Engineer: The site on this DUF982 domain-containing protein from Mesorhizobium mixes greasy side chains with polar and charged ones, mostly on helices. How does a helical minibinder cover the former without stranding the latter?

The target is: MDKLQFTVPVRIKADPTAHVSEIYDVDDALTFLQNWETGRLGPVYQTAMSSCFAAKVNEVTAEQARNDFLNFAQVAGILAKDDAPSTVPEGENGLKPVPK

The starting binder is: PSKKEIKKEIKKRLKSFKKKLKKLAKNPENAKIAKELLTDLEGPDAEKNFFDIAAKQLYKLKDKAVRKEMVKEAMDIFLLINQ

Backbone model:
């Protein structure tokens, strides 16, 4: 329905003690980027801003904007890490986990 | 580049952007969109509100080539403002 919605949210943890924030669409990503004050001259930040803006004006897809925002989050070191294995069944995507 | 150089570049690019909008306004297909953009860009805080002003209107441009050109210029201005 919403062409600006991400198919999969991007999970953000701005520092180790912060709550995980979920970024659900291009508007959420833009809000996050506009409040992010470090590294604005970096090419990855600028690419994410540009892609999100382009998505708002129908020049790129929300998927492209998500990918560029994801790259920004990785470079900024704020992509939420699911380092601990899930303690519940993994779901549809894989083999049932076996604790090691 | 210095903050002074960035502000000068923003003003230069905004002037060019407005000039292209005035040219677009002569085409009836684009006239309403171009005139509304020009009105908003002549208002106070146009630089502060540039993202919202541009995003509200540019997607309405039907001609793909015109939209792509205007969006590219708007993106460049937006990135300079947000440095």
């Amino acid at each position: 329905m919403d062409k600006l919605q991400f198919t999969v949210p991007v999970r953000i943890k701005a520092d180790p003690t912060a709550h995980v924030s979920e970024i659900y669409d291009v508007d959420d990503a833009l809000t996050f980027l506009q409040n992010w004050e470090t590294g604005r001259l970096g090419p990855v930040y600028q690419t994410a801003m540009s892609s999100c803006f382009a998505a708002k004006v129908n020049e790129v897809t929300a998927e492209q904007a998500r990918n560029d925002f994801l790259n920004f989050a990785q470079v900024a070191g704020i992509l939420a890490k699911d380092d601990a294995p899930s303690t519940v069944p993994e779901g549809e995507n894989g083999l049932k986990p076996v604790p090691k | 580049p210095s903050k002074k150089e960035i502000k000068k570049e923003i003003k230069k690019r905004l002037k060019s952007f407005k000039k292209k909008l005035k040219k677009l306004a002569k085409n009836p297909e684009n006239a309403k969109i171009a005139k509304e953009l020009l009105t908003d860009l002549e208002g106070p805080d146009a630089e502060k509100n540039f993202f919202d002003i541009a995003a509200k209107q540019l997607y309405k441009l039907k001609d793909k080539a015109v939209r792509k050109e205007m969006v590219k210029e708007a993106m460049d201005i937006f990135l300079l403002i947000n440095q």

Analyst: It begins with its third and fourth helices against the site. All structures and binding outcomes here come from computation, not measurement.

Engineer: Take A54->I. The binder's A54, in helix 3, rests against target F53.

Analyst: Predicted binding is essentially unchanged, so alanine stays. Isoleucine meets the same ring, and its extra carbons find no new partner.

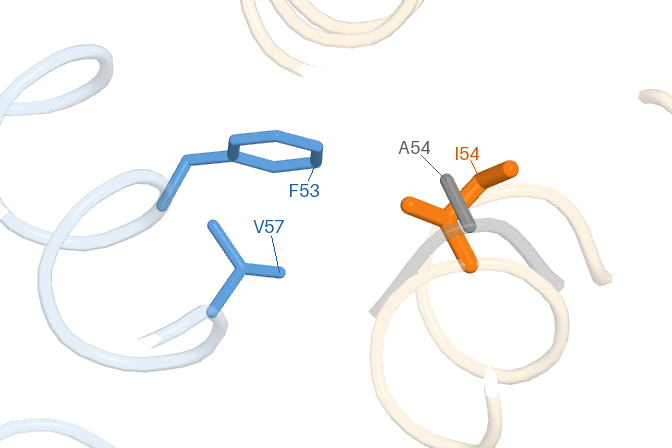
A54->I near target F53 and V57, with the old side chain gray, the new one orange and target residues blue. Each close-up shows one of several predicted models, with close polar atoms joined by dashes; the text follows the consensus of the predictions, so the two can differ.

Engineer: What about L79->Q in helix 4, where leucine lies against target Q46?

Analyst: That swap is computed to be unfavorable. The variant has no reliable placement on the target, so I can only infer that an amide replaces leucine's nonpolar surface poorly.

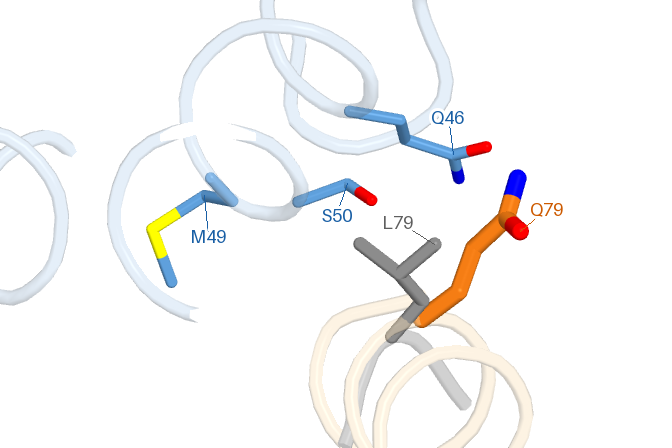
L79->Q, overlaid on the earlier pose, with target Q46, M49 and S50.

Engineer: Next door, F78 touches target M49. How does F78->W fare?

Analyst: It is a poorer predicted binder, with an uncertain pose. The larger indole may not fit where the phenyl ring sits.

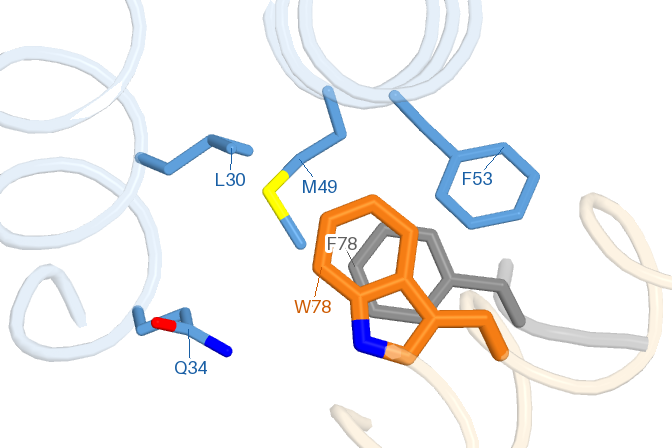
F78->W with target L30, Q34, M49 and F53.

Engineer: And T39->K, at a helix 2 position with no steady target contact?

Analyst: The prediction hardly moves, and the swap is not kept. Lysine makes no lasting contact either, probably because it is too far from the target.

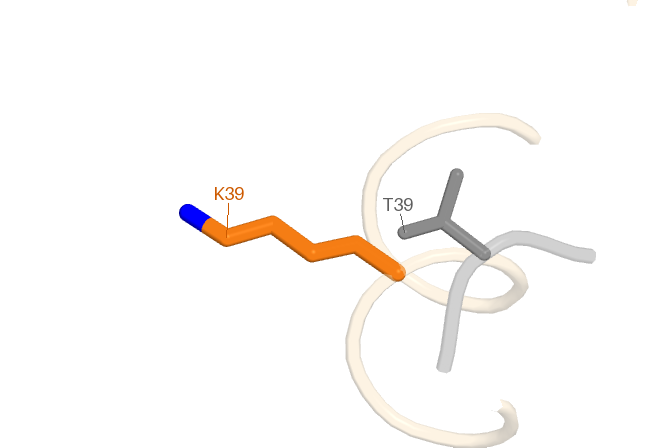
T39->K, with no target residue near enough to draw.

Engineer: V71, in helix 4, sits against target V57 and E59. What does V71->K do?

Analyst: It is predicted to diminish binding, and no dependable pose emerges. Lysine could in principle pair with E59, but compact nonpolar contact with V57 seems to matter more.

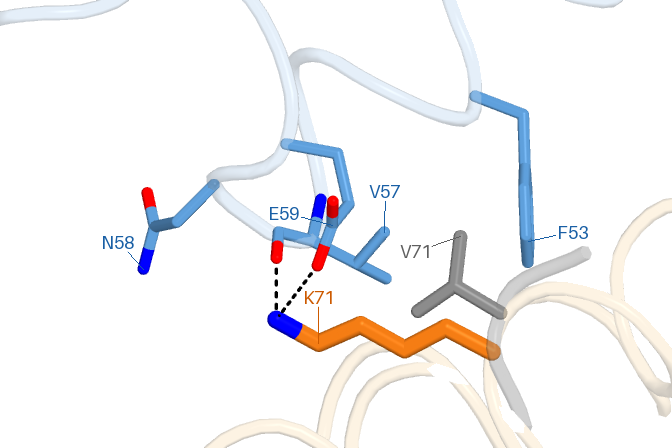
V71->K with target F53, V57, N58 and E59.

Engineer: Back at the leucine touching target Q46, what of L79->T?

Analyst: This is computed to be unfavorable too, with the binder's placement unresolved. Threonine is shorter and more polar, and may not supply leucine's packing.

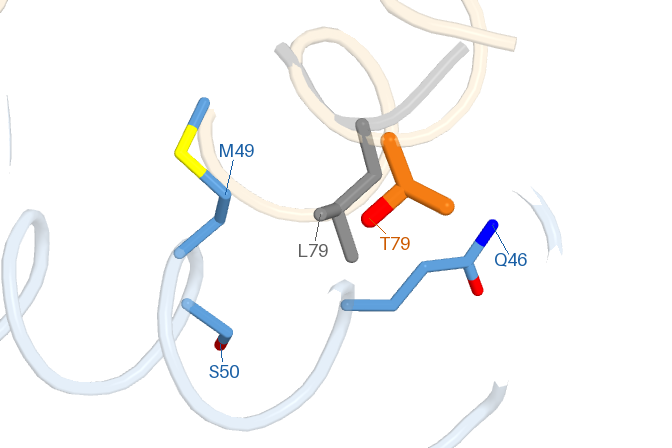
L79->T, superposed on the earlier pose, with target Q46, M49 and S50.

Engineer: And L79->R, putting a long, charged side chain by that same Q46?

Analyst: Again the variant is a poorer predicted binder without a trustworthy pose. Three polar replacements of different lengths suggest that leucine's greasiness or shape matters.

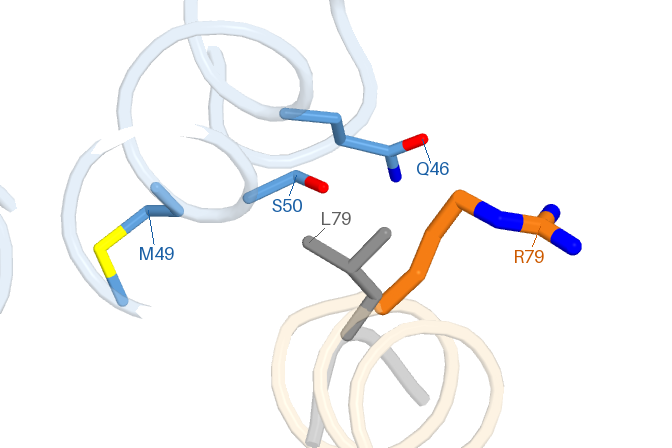
L79->R, laid over the earlier pose, with target Q46, M49 and S50.

Engineer: M75, in the middle of helix 4, contacts target S50 and F53. How about M75->H?

Analyst: That is predicted to diminish binding sharply. The pose becomes uncertain, perhaps because a rigid, polar ring cannot mold itself against F53 as flexible methionine can.

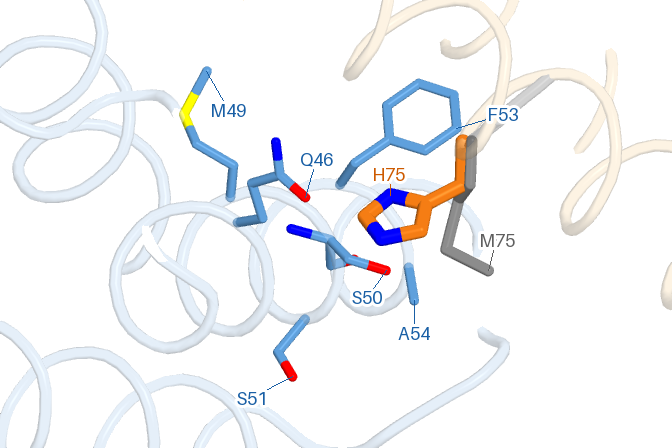
M75->H, overlaid on the earlier pose, with target residues including S50, F53 and A54.

Engineer: R67, also in helix 4, forms a salt bridge with target E59. What happens with R67->Q?

Analyst: The swap is computed to be unfavorable and leaves the docking in doubt. Neutral glutamine cannot form that charge pair, which is the likely cost.

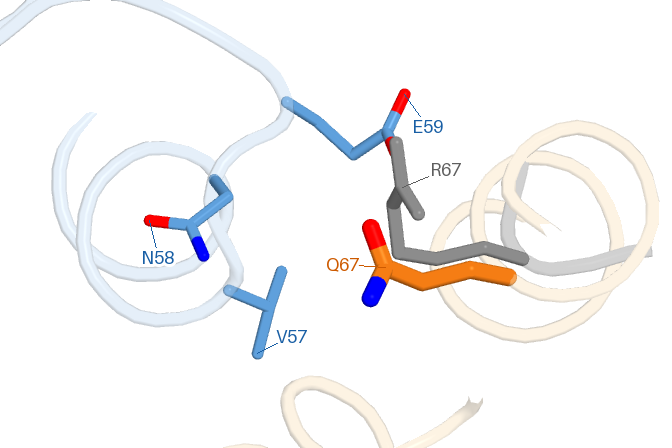
R67->Q, set on the earlier pose, with target V57, N58 and E59.

Engineer: In helix 3, the binder's Y59 leans on target V57. What about Y59->K?

Analyst: This variant is a better predicted binder and becomes the running best. Lysine still touches V57, presumably through its carbon chain, while the binder's A54 loses contact with F53. The contacts do not explain the gain.

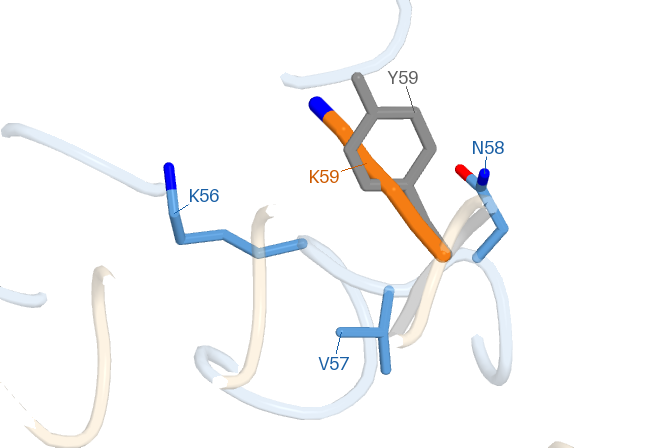
Y59->K with target K56, V57 and N58.

Engineer: With K59 in place, consider F51->I in helix 3. The phenylalanine now touches only target F53.

Analyst: It is predicted to boost binding greatly and is carried forward. I51 reaches target L30, F53 and K56. Elsewhere, binder D52 gains a salt bridge to K56, F78 meets L30, and N82 hydrogen-bonds to Q34. Removing the bulky ring may let both helices settle more closely.

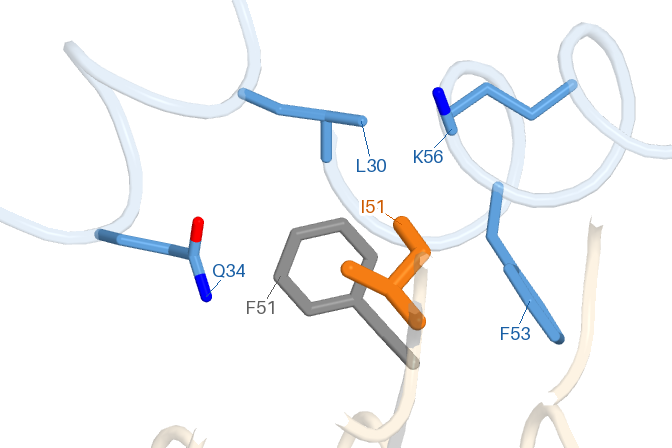
F51->I with target L30, Q34, F53 and K56.

Engineer: In this running best, L79 contacts target Q46 and M49. What does L79->F do?

Analyst: It is computed to be strongly unfavorable. Phenylalanine keeps both partners, and binder A55 and K68 pick up target F53 and E59, respectively. However, I51 loses L30 and K56, and V71 loses E59. The ring probably shifts the binder, so being nonpolar is not enough here.

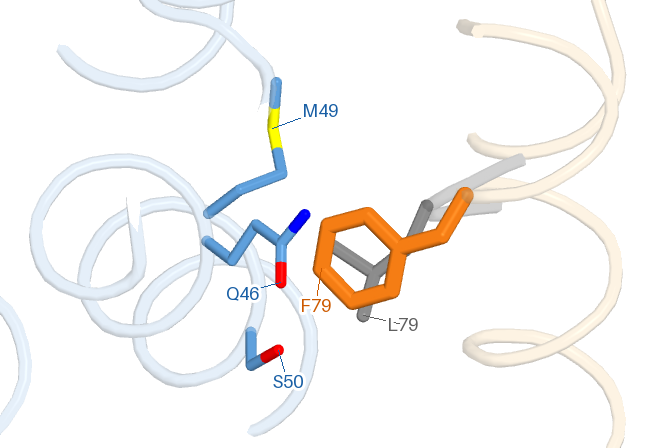
L79->F with target Q46, M49 and S50.

Engineer: F78 now lies against target L30, M49 and F53. How does F78->Y compare?

Analyst: It is a much poorer predicted binder. Tyrosine keeps M49 and hydrogen-bonds to Q34, but gives up L30 and F53, while binder N82 switches its hydrogen bond from Q34 to target Y45. As with tryptophan, a larger, more polar ring seems ill suited to this greasy spot.

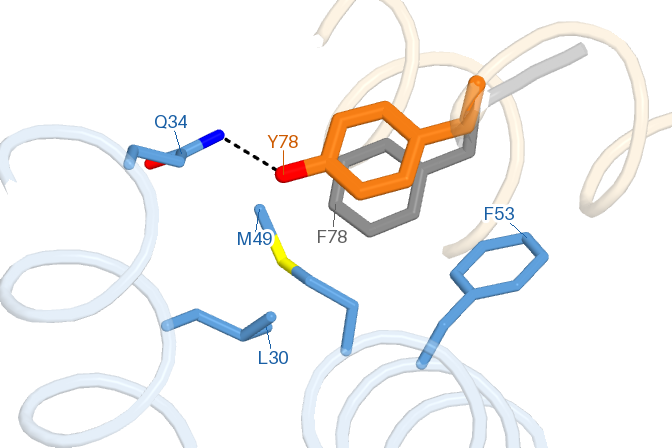
F78->Y with target L30, Q34, M49 and F53.

Engineer: The binder's A54 is touching target F53 again. What about A54->K?

Analyst: That is predicted to diminish binding substantially. Lysine finds no steady partner, and both R67's salt bridge and V71's contact with target E59 disappear. Isoleucine was tolerated in the starting design, so charge or length may be the trouble.

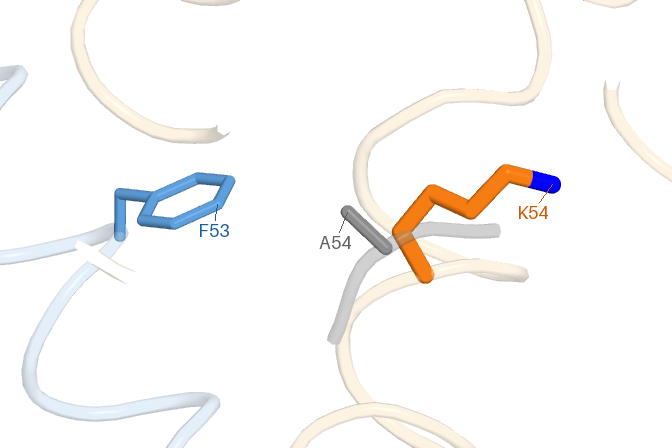
A54->K with target F53.

Engineer: Now I51->T, where isoleucine touches target L30, F53 and K56?

Analyst: The swap is computed to be favorable, giving a new running best. Threonine keeps F53 and K56 but loses L30, so added contact is not the explanation. The progression from phenylalanine to isoleucine to threonine suggests this position prefers less bulk.

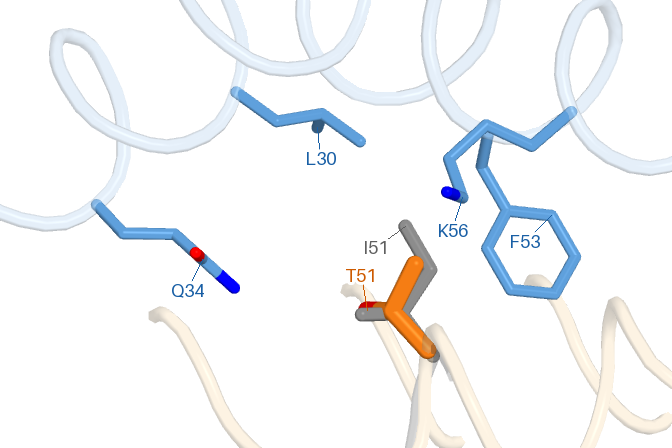
I51->T with target L30, Q34, F53 and K56.

Engineer: With T51 present, L79 only grazes target Q46, M49 and S50. How does L79->F fare in this setting?

Analyst: It is again a far poorer predicted binder. The ring contacts Q46 and M49, and T51 gains a hydrogen bond to Q34. But T51 loses K56, V71 loses E59, and M75 loses target A54. Even a lightly touching position can apparently displace the interface when enlarged.

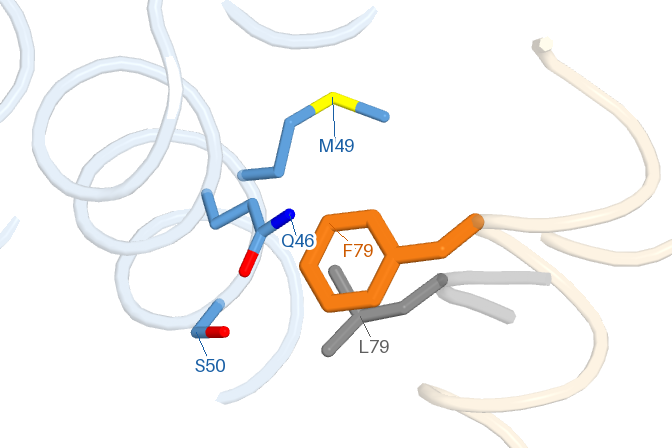
L79->F with target Q46, M49 and S50.

Engineer: And F50->H in helix 3, where phenylalanine has no steady target contact?

Analyst: It is computed to be highly unfavorable. Histidine makes no steady contact either, and V71 loses target E59. That hardly accounts for so large an effect; F50 may support the binder's own fold.

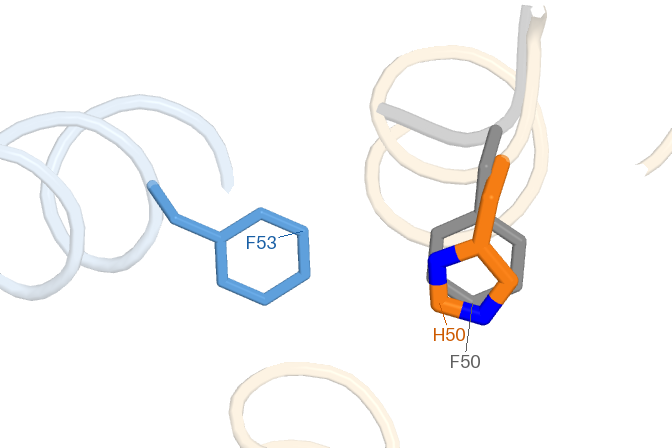
F50->H with target F53.

Engineer: Which design comes out best overall?

Analyst: The one carrying F51->T/Y59->K, a far better predicted binder than the start, with a confidently modelled interface.

Its sequence is: PSKKEIKKEIKKRLKSFKKKLKKLAKNPENAKIAKELLTDLEGPDAEKNFTDIAAKQLKKLKDKAVRKEMVKEAMDIFLLINQ

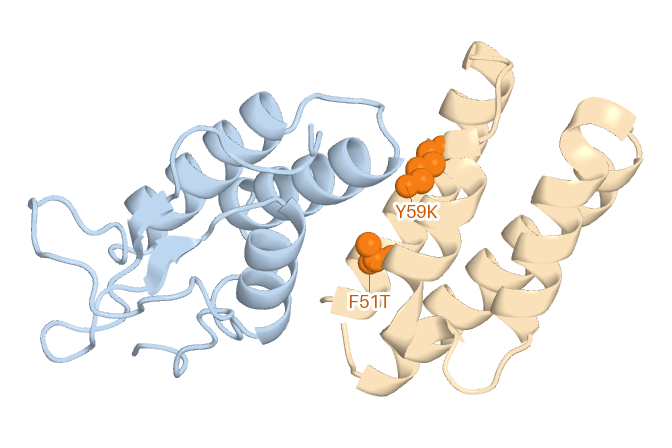
The final complex, with the target pale blue, the binder pale orange and side chains that differ from the start as orange spheres.

Engineer: So what does this target want from a binder?

Analyst: The predictions favor a nonpolar face on helix 4: V71 against target V57 and E59, A74 and flexible M75 against F53, and F78 across L30, M49 and F53. Leucine is preferred at binder position 79 over every replacement tried.

Polar contacts flank that face. Binder R67 pairs with target E59 and hydrogen-bonds to V57's backbone, D52 pairs with K56, and N82 hydrogen-bonds to Q34 and R40's backbone, though D52 and N82 were never varied. On helix 3, the predictions favor small threonine at 51, beside target F53 and K56, and lysine at 59, against V57.

In the binder, they argue against bulky rings at 51 and 79, polar side chains at 79, larger or more polar rings at 78, lysine at 54 or 71, histidine at 50 or 75, and removing the charge at 67.